The starting design was a 66-residue minibinder, two helices joined by a loop, set against a competence protein from Budvicia aquatica.

Target sequence: MRMLKVFIAYDVNDKIISAKQHQSNSQQSYFCLSCDSPLIWRNNALNEPWFSHELSGAPIEQLRGCTYYDPEVKSNERLAKLRNMAQTLAPVVSTRQWHCSWCGQTHTGVKHCPQCHTDIYCQPIQSDA

Starting design: SKKYLMDLAKEQFEKQKDSLRDQAREVLKSMEKYGGLTDSEIDILADKMLDIMEIQFIKKIKKLLN

This is the structural model for those sequences.
Amino acid sequence: MRMLKVFIAYDVNDKIISAKQHQSNSQQSYFCLSCDSPLIWRNNALNEPWFSHELSGAPIEQLRGCTYYDPEVKSNERLAKLRNMAQTLAPVVSTRQWHCSWCGQTHTGVKHCPQCHTDIYCQPIQSDA
Amino acid sequence: SKKYLMDLAKEQFEKQKDSLRDQAREVLKSMEKYGGLTDSEIDILADKMLDIMEIQFIKKIKKLLN
């Protein structure tokens, strides 16, 4: 299971901290800004620190829903979060009304006439803006 | 400083935008209500989804910086 490196986290006091601000002998707990899962501070020989997700410290479904879960894997949990957003977005997404000047039909949604199969004749219907 | 931490958080989110956009596109294409959209129209909606995600992320950061 692959989680990407992160460089900013929050601590038990709800304070934001960067990986570079870590004190070398600190026992501080850190948490992911995306999934709230526990993080482990890590460093390399070049003093380029990062936070790594502690895989045993959170339910696997919580980790799979994280923004920083492996972007090459199709995660059902991450896709479900995006689907929920897309459902609530649709009512507030500009569902602009269009008039096709070629066929005379009106439609709601995108600039693309479903009858003519083109966008070049679509004119926006005036909205209260 | 608060500015440094905010800028770092935005940079970290920016690194994931391409992956999130691709996943948002896949979700939009799978939904019946968006079944008539072209790829260009799906891209516009995916960008709107990313804007909302970024706003929510920044709000969380601002709350924690207080």
């Amino acid at each position: 299971m692959r989680m990407l490196k992160v460089f900013i986290a929050y601590d038990v006091n709800d304070k934001i901290i960067s990986a570079k601000q870590h004190q070398s002998n600190s026992q501080q707990s850190y948490f992911c800004l995306s999934c709230d899962s526990p993080l482990i501070w890590r460093n390399n020989a070049l003093n380029e620190p990062w936070f790594s997700h502690e895989l045993s410290g959170a339910p696997i479904e919580q980790l799979r829903g994280c923004t920083y879960y492996d972007p090459e894997v199709k995660s059902n949990e991450r896709l479900a979060k995006l689907r929920n957003m897309a459902q609530t977005l649709a009512p507030v997404v500009s569902t602009r009304q269009w008039h096709c000047s070629w066929c005379g039909q009106t439609h709601t949604g995108v600039k693309h006439c479903p009858q003519c199969h083109t966008d070049i004749y679509c004119q926006p219907i005036q909205s209260d803006a | 400083s608060k500015k440094y931490l905010m800028d770092l958080a935005k940079e970290q989110f920016e690194k994931q935008k391409d992956s999130l956009r691709d996943q948002a596109r896949e979700v939009l294409k799978s939904m019946e209500k968006y079944g008539g959209l072209t790829d260009s129209e799906i891209d516009i909606l995916a960008d709107k989804m990313l804007d909302i995600m970024e706003i929510q992320f920044i709000k969380k950061i601002k709350k924690l910086l207080n």

Both ends of the binder lay against the target's strands around Ile8 and Ile16. The middle of the first helix passed the target's Tyr68, and farther along both helices rested on the target helix running through Arg78, Leu82 and Ala86. All structures and binding effects described here were predicted by computation, and none was measured.

## Mutant 1: position 61

The edit was isoleucine 61 to valine, in the second helix, where the isoleucine packed against the target's Ile16 and Leu33. Binding-wise, the variant was predicted to be improved, and it became the running best. Valine only grazed those two residues, while the binder's Gln12 gained contact with the target's Ile8. The smaller side chain may have let this end settle more comfortably.

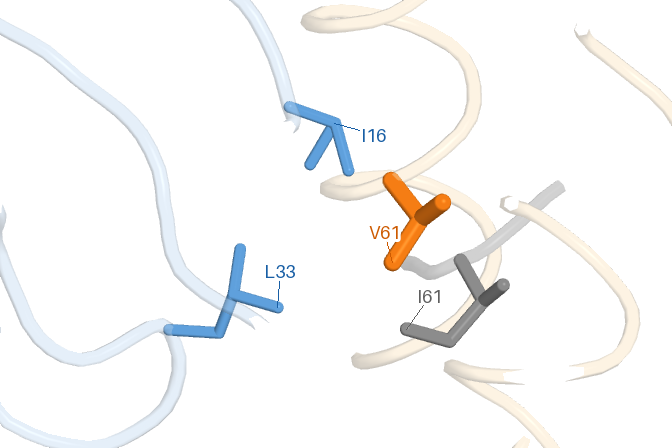
Isoleucine 61 to valine beside the target's Ile16 and Leu33, with the old side chain gray, the new one orange and target residues blue. Throughout, dashed lines are the polar contacts of just the one model drawn; the description keeps to bonds found in a majority of the models.

## Mutant 2: position 8

Leucine 8, in the first helix against the target's Ile8 and Ser18, was changed to phenylalanine. The variant was predicted to bind far less strongly than the running best. It could not be placed reliably on the target, perhaps because a rigid ring was too bulky here.

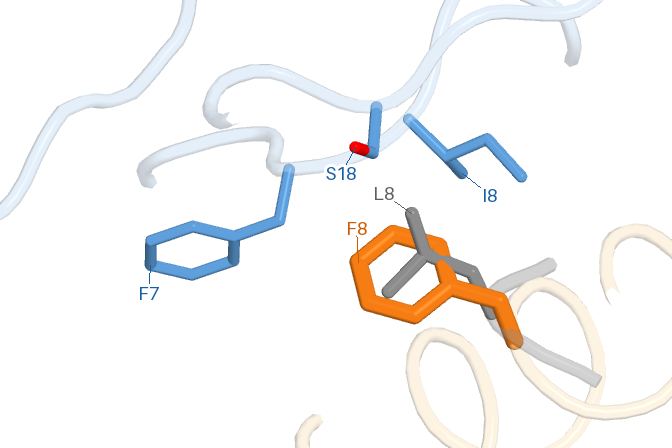
Leucine 8 to phenylalanine near the target's Phe7, Ile8 and Ser18.

## Mutant 3: positions 13 and 26

This mutant combined phenylalanine 13 to asparagine with glutamate 26 to glycine. The phenylalanine had brushed the target's Tyr68, and the glutamate had formed a salt bridge with its Lys74. In the prediction, it badly underperformed the running best. Asn13 scarcely reached the target's Thr67, and Gly26 made no lasting contact. The lost charge pair could have been responsible, as could glycine's tendency to loosen a helix or the missing ring.

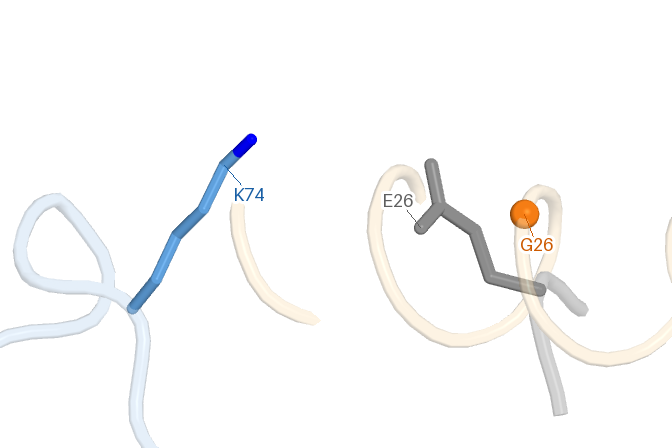
Glutamate 26 to glycine beside the target's Lys74.

## Mutant 4: positions 8 and 45

The edits were leucine 8 to asparagine and leucine 45 to isoleucine. Leu8 had rested on the target's Ile8 and Ser18, while Leu45, in the second helix, had lightly touched its Leu89 and Val92. Predicted binding was severely impaired, and no dependable pose emerged. A polar amide probably suited the target's Ile8 poorly, though the edits could not be separated.

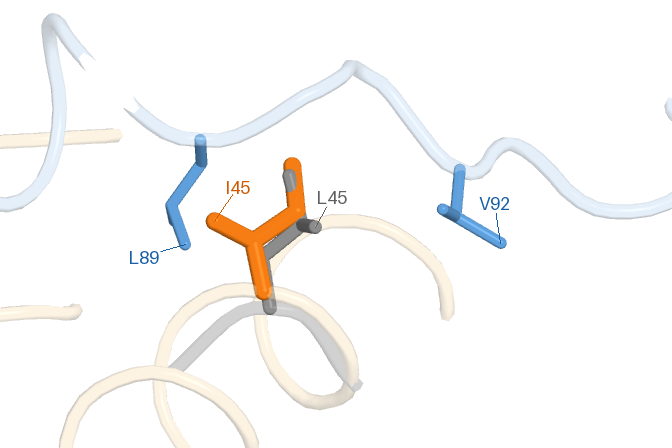
Leucine 45 to isoleucine near the target's Leu89 and Val92, with the mutant overlaid on the earlier pose.

## Mutant 5: position 34

The edit was tyrosine 34 to isoleucine, in the loop. The tyrosine had packed against the target's Ala86 and hydrogen-bonded to its backbone. The variant appeared, by computation, to bind less strongly than the running best. Isoleucine held no steady contact, and the binder's Lys33 lost its bond to the backbone of the target's Gln87. The long, polar-tipped ring seemed to help moor the loop.

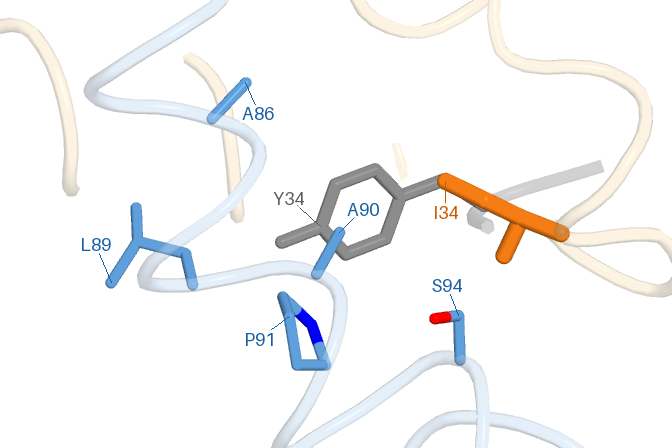
Tyrosine 34 to isoleucine near the target's Ala86, Leu89 and Pro91.

## Mutant 6: positions 16 and 23

The edits were glutamine 16 to leucine and glutamine 23 to leucine, both in the first helix. Gln16 had lain against the target's Thr67 and Tyr68, and Gln23 had packed on and hydrogen-bonded to its Arg78. The modelled binder underperformed the running best. Leu16 kept the same neighbors, while Leu23 traded the bond for packing against the target's Lys74, Arg78, Leu79 and Leu82. Broader contact did not rescue the pair, possibly because position 16 needed an amide beside the target's hydroxyl groups.

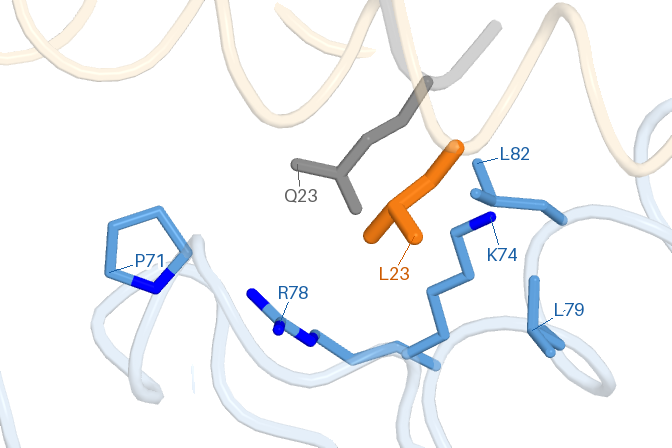
Glutamine 23 to leucine among the target's Lys74, Arg78, Leu79 and Leu82.

## Mutant 7: positions 5 and 41

This mutant paired leucine 5 to alanine with glutamate 41 to aspartate. Leu5 had packed against the target's Ile16, and Glu41 had just reached its Ser94. Binding was computed to be greatly impaired, with no trustworthy placement on the target. Both side chains became shorter, and the loss of hydrophobic cover over the target's strand was one plausible cause.

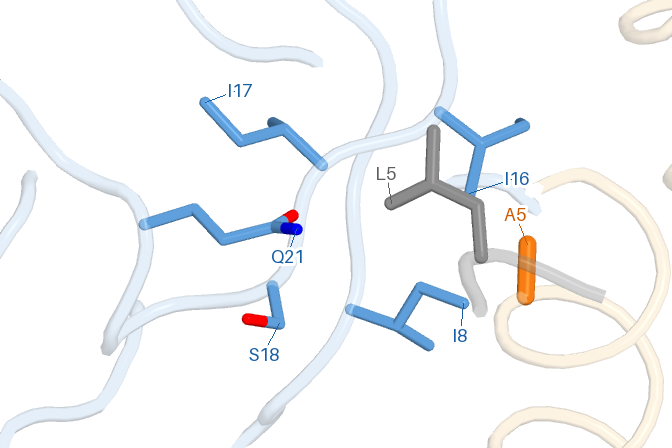
Leucine 5 to alanine near the target's Ile8, Ile16 and Ser18.

## Mutant 8: positions 34 and 61

The edits were tyrosine 34 to histidine and valine 61 to leucine. Tyr34 had packed on and bonded to the target's Ala86, and Val61 had grazed its Ile16 and Leu33. The variant was expected to bind much less strongly than the running best. His34 kept the backbone bond but lost the packing, while Leu61 pressed more closely on both neighbors. The smaller ring, crowding at position 61, or both may have been to blame.

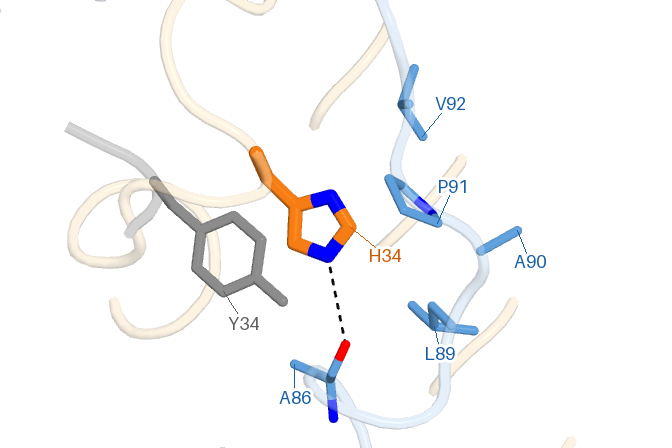
Tyrosine 34 to histidine near the target's Ala86, Leu89 and Pro91.

## Mutant 9: positions 23 and 45

Glutamine 23 to leucine was now paired with leucine 45 to asparagine. Gln23 had engaged the target's Arg78, and Leu45 had skimmed its Leu89 and Val92. The binder was predicted to outperform the running best, and both edits were carried forward.

Leu23 again packed against the target's Lys74, Arg78, Leu79 and Leu82, whose carbon chains offered a nonpolar surface. Asn45 packed on the target's Pro91 and Val92 and hydrogen-bonded to the Val92 backbone, and the binder's Glu41 gained a bond to the backbone of the target's Ser94. A short amide probably suited this loop's exposed backbone, although neither edit was tested alone.

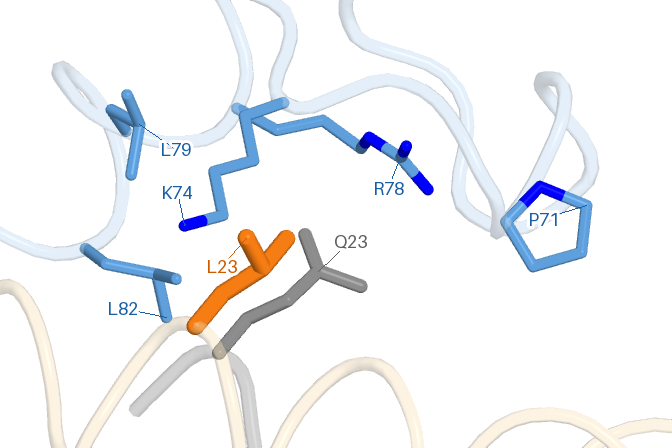
Glutamine 23 to leucine with the target's Pro71, Lys74, Arg78, Leu79 and Leu82.

## Mutant 10: positions 16 and 60

The edits were glutamine 16 to aspartate and lysine 60 to tyrosine. Gln16 had packed on the target's Thr67 and Tyr68, bonding to the Thr67 backbone. Lys60 had bonded to the backbone of the target's Leu33 and formed a salt bridge with its Asp36. Predicted binding was sharply impaired. Asp16 only brushed the target's Leu4, and Tyr60 kept both partners but with a neutral hydrogen bond replacing the salt bridge. Lost reach and lost charge may each have mattered.

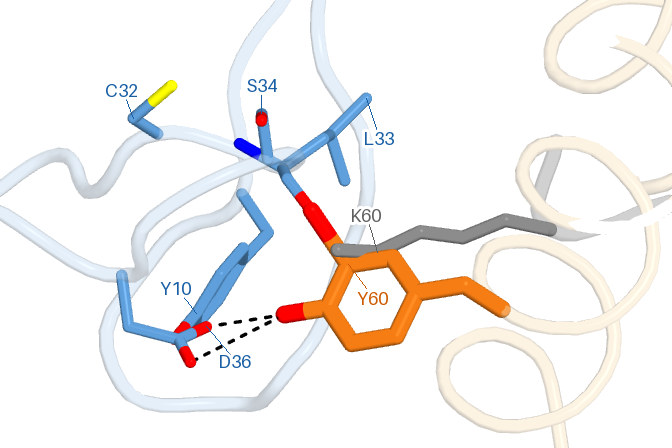
Lysine 60 to tyrosine near the target's Leu33, Ser34 and Asp36.

## Mutant 11: positions 8 and 35

This mutant carried leucine 8 to methionine and glycine 35 to alanine. Leu8 had sat against the target's Ile8 and Ser18, while Gly35, in the loop, had no regular contact. The variant was predicted to bind about as strongly as the running best and was not kept. Met8 packed on the target's Phe7 and Ser18, and Ala35 stayed free. A flexible, nonpolar chain apparently fitted where phenylalanine had not.

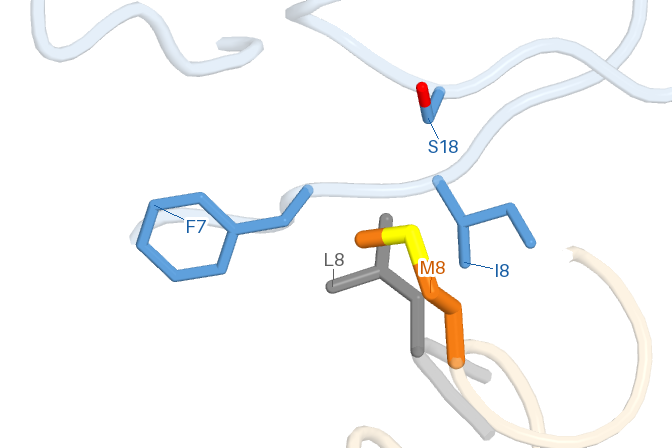
Leucine 8 to methionine beside the target's Phe7, Ile8 and Ser18.

## Mutant 12: position 20

The edit was leucine 20 to histidine, where the leucine had made glancing contact with the target's Thr67 and Leu82. The modelled binder performed like the running best, which stayed in place. Histidine packed on the target's Thr67, but the binder's Leu5 and Met53 each lost some packing, so gains and losses may have cancelled.

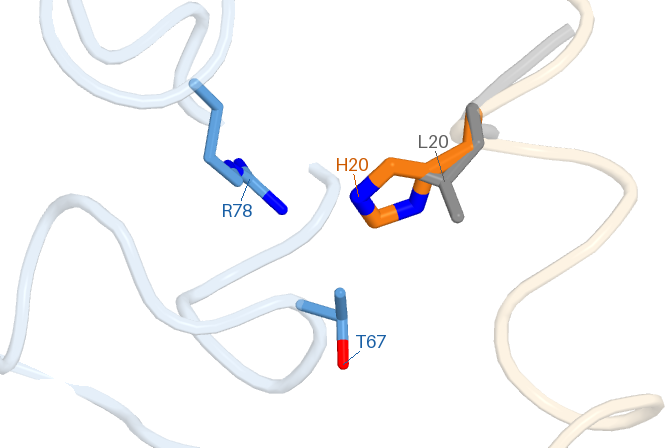
Leucine 20 to histidine near the target's Thr67 and Arg78.

## Mutant 13: positions 5 and 60

Leucine 5 to asparagine accompanied lysine 60 to tyrosine. Leu5 had covered the target's Ile8 and Ile16, and Lys60 had held its Leu33 backbone and Asp36. Computed binding was heavily impaired. Asn5 retained only the target's Ile16, and Tyr60 moved over to its Ser34. Giving up both hydrophobic packing and a salt bridge probably loosened this end of the binder.

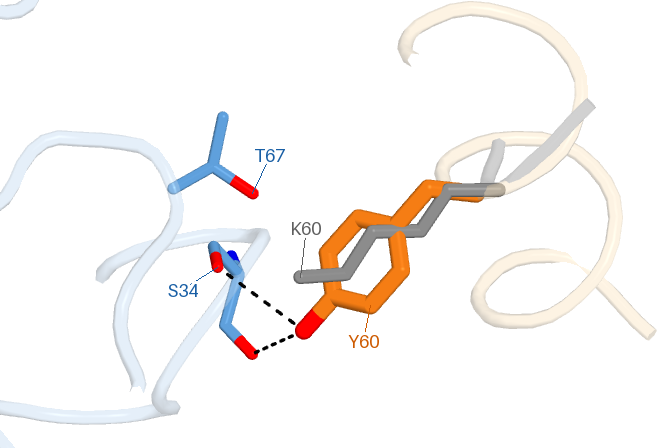
Lysine 60 to tyrosine with the target's Ser34 and Thr67, the earlier binder overlaid on the mutant's pose.

## Mutant 14: positions 12 and 35

The edits were glutamine 12 to glutamate and glycine 35 to alanine. Gln12 had packed on the target's Val6, Ile8 and Tyr68 and bonded to its Phe7 backbone, while Gly35 had no steady partner. The variant was predicted to bind more strongly than the running best and replaced it.

Glu12 kept those contacts, adding packing on the target's Phe7 and a hydrogen bond to its Tyr68. The binder's Tyr4 also gained a bond to the target's Ser18, and Ala35 remained unengaged. A carboxylate accepts hydrogen bonds well, making Glu12 the likelier contributor, though it was never isolated.

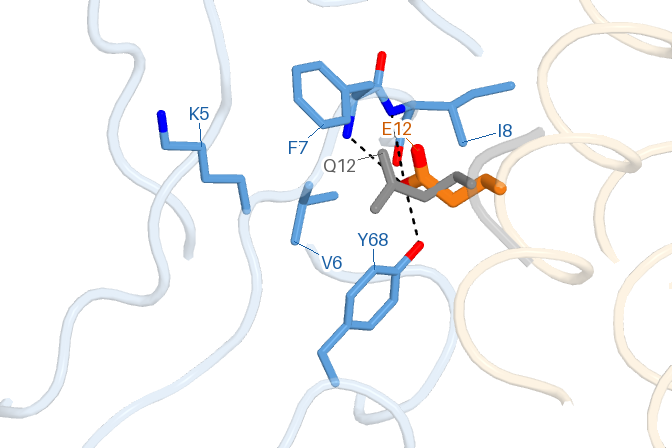
Glutamine 12 to glutamate among the target's Val6, Phe7, Ile8 and Tyr68.

## Mutant 15: position 41

Glutamate 41, which packed on the target's Val93 and bonded to its Ser94 backbone, was changed to phenylalanine. In the prediction, the binder fell far short of the running best. The ring spread over the target's Val93, Ser94 and Thr95 but could not make that hydrogen bond, which seemed to matter more than extra packing.

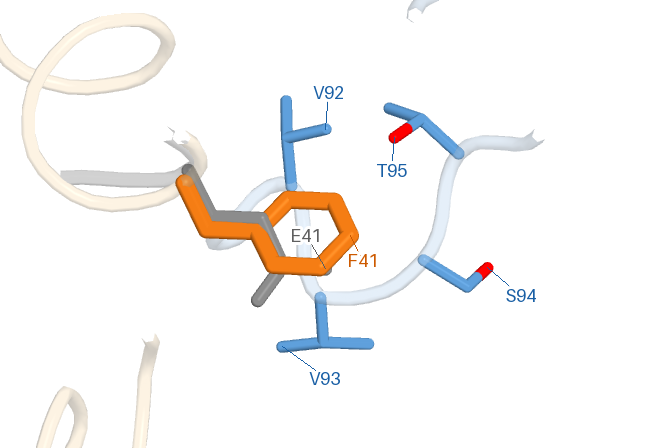
Glutamate 41 to phenylalanine beside the target's Val93, Ser94 and Thr95.

## Mutant 16: positions 5 and 9

The edits were leucine 5 to methionine and alanine 9 to lysine. Leu5 had packed on the target's Ile8 and Ile16, and Ala9 had barely met its Ile8. Binding-wise, the variant was predicted to be greatly impaired. The binder shifted, neither new residue held the target, and the binder's Tyr4 and Leu8 lost contacts too. The long, charged lysine may have found no room, or methionine may have fitted poorly.

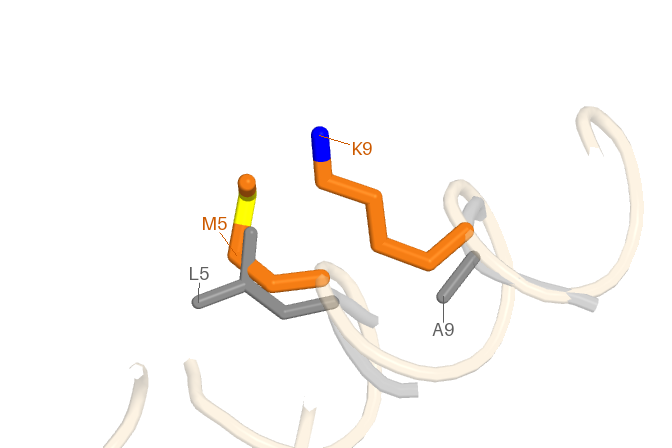
Leucine 5 to methionine and alanine 9 to lysine, with the earlier binder overlaid on the mutant's pose.

## Mutant 17: position 26

The edit was glutamate 26 to aspartate. The glutamate had both packed against the target's Lys74 and formed a salt bridge with it. The variant was expected to bind about as strongly as the running best and was not adopted. Aspartate lost the packing but kept the bridge, suggesting that charge counted for more than length.

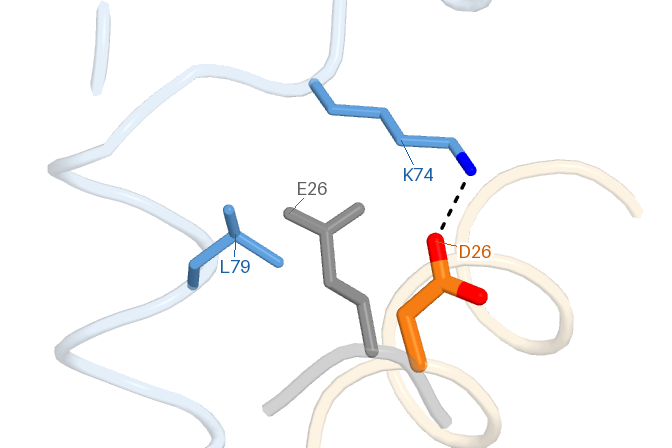
Glutamate 26 to aspartate near the target's Lys74 and Leu79.

## Mutant 18: positions 4 and 48

This mutant joined tyrosine 4 to lysine with lysine 48 to glutamine. Tyr4 had packed on and bonded to the target's Ser18, while Lys48 had bonded to its Ala90 backbone and packed on its Val92. The modelled binder greatly underperformed the running best. Lys4 made no stable contact, and Gln48 only skimmed the target's Leu89, Ala90 and Val92. Each site lost a hydrogen bond, so either could have caused the drop.

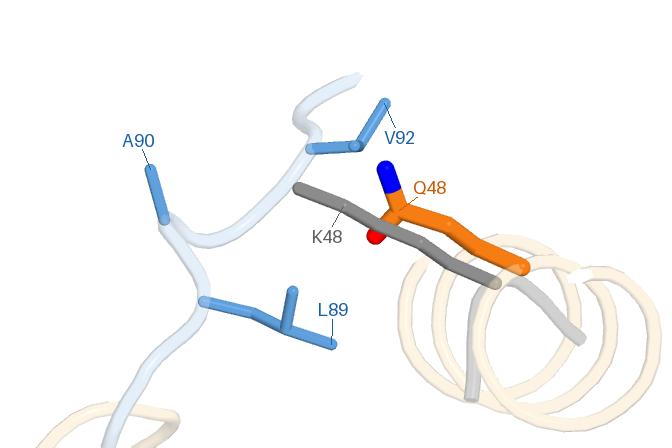
Lysine 48 to glutamine near the target's Leu89, Ala90 and Val92.

## The resulting design

Mutant 14 was the best overall, with a confidently modelled interface and predicted binding far better than at the start. It carried glutamine 12 to glutamate, glutamine 23 to leucine, glycine 35 to alanine, leucine 45 to asparagine and isoleucine 61 to valine.

Final design: SKKYLMDLAKEEFEKQKDSLRDLAREVLKSMEKYAGLTDSEIDINADKMLDIMEIQFIKKVKKLLN

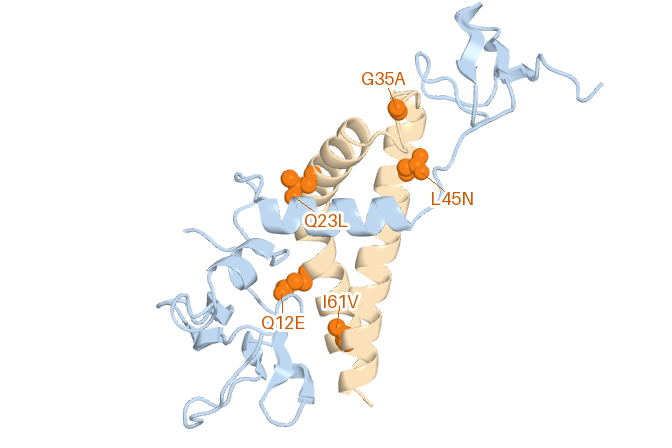
The whole final complex, with the target pale blue, the binder pale orange and side chains that differ from the start as orange spheres.

## What this target wants

Against the target's Ile8 and Ile16, the predictions favored modest nonpolar side chains on the binder: Leu5, leucine or methionine at position 8, and Val61. The target helix around Leu82 was covered by the binder's Leu23 together with Val27, Met49 and Met53, although those three were never varied.

Elsewhere the predictions favored polar groups that reached specific partners. The binder's Tyr4 met the target's Ser18, and its Glu12 and Gln16 met the target's Tyr68. Binder residues Tyr34, Glu41, Asn45 and Lys48 bonded to the target's backbone between Ala86 and Ser94. An acid at binder position 26 paired with the target's Lys74, and the binder's Lys60 with the target's Asp36. Many of these preferences rested on paired edits and so remained tentative.

The predictions argued against a bulky ring at binder position 8, against replacing the binder's Leu5 or giving up either salt bridge, and against trading the backbone hydrogen bonds at binder positions 34 and 41 for purely nonpolar side chains.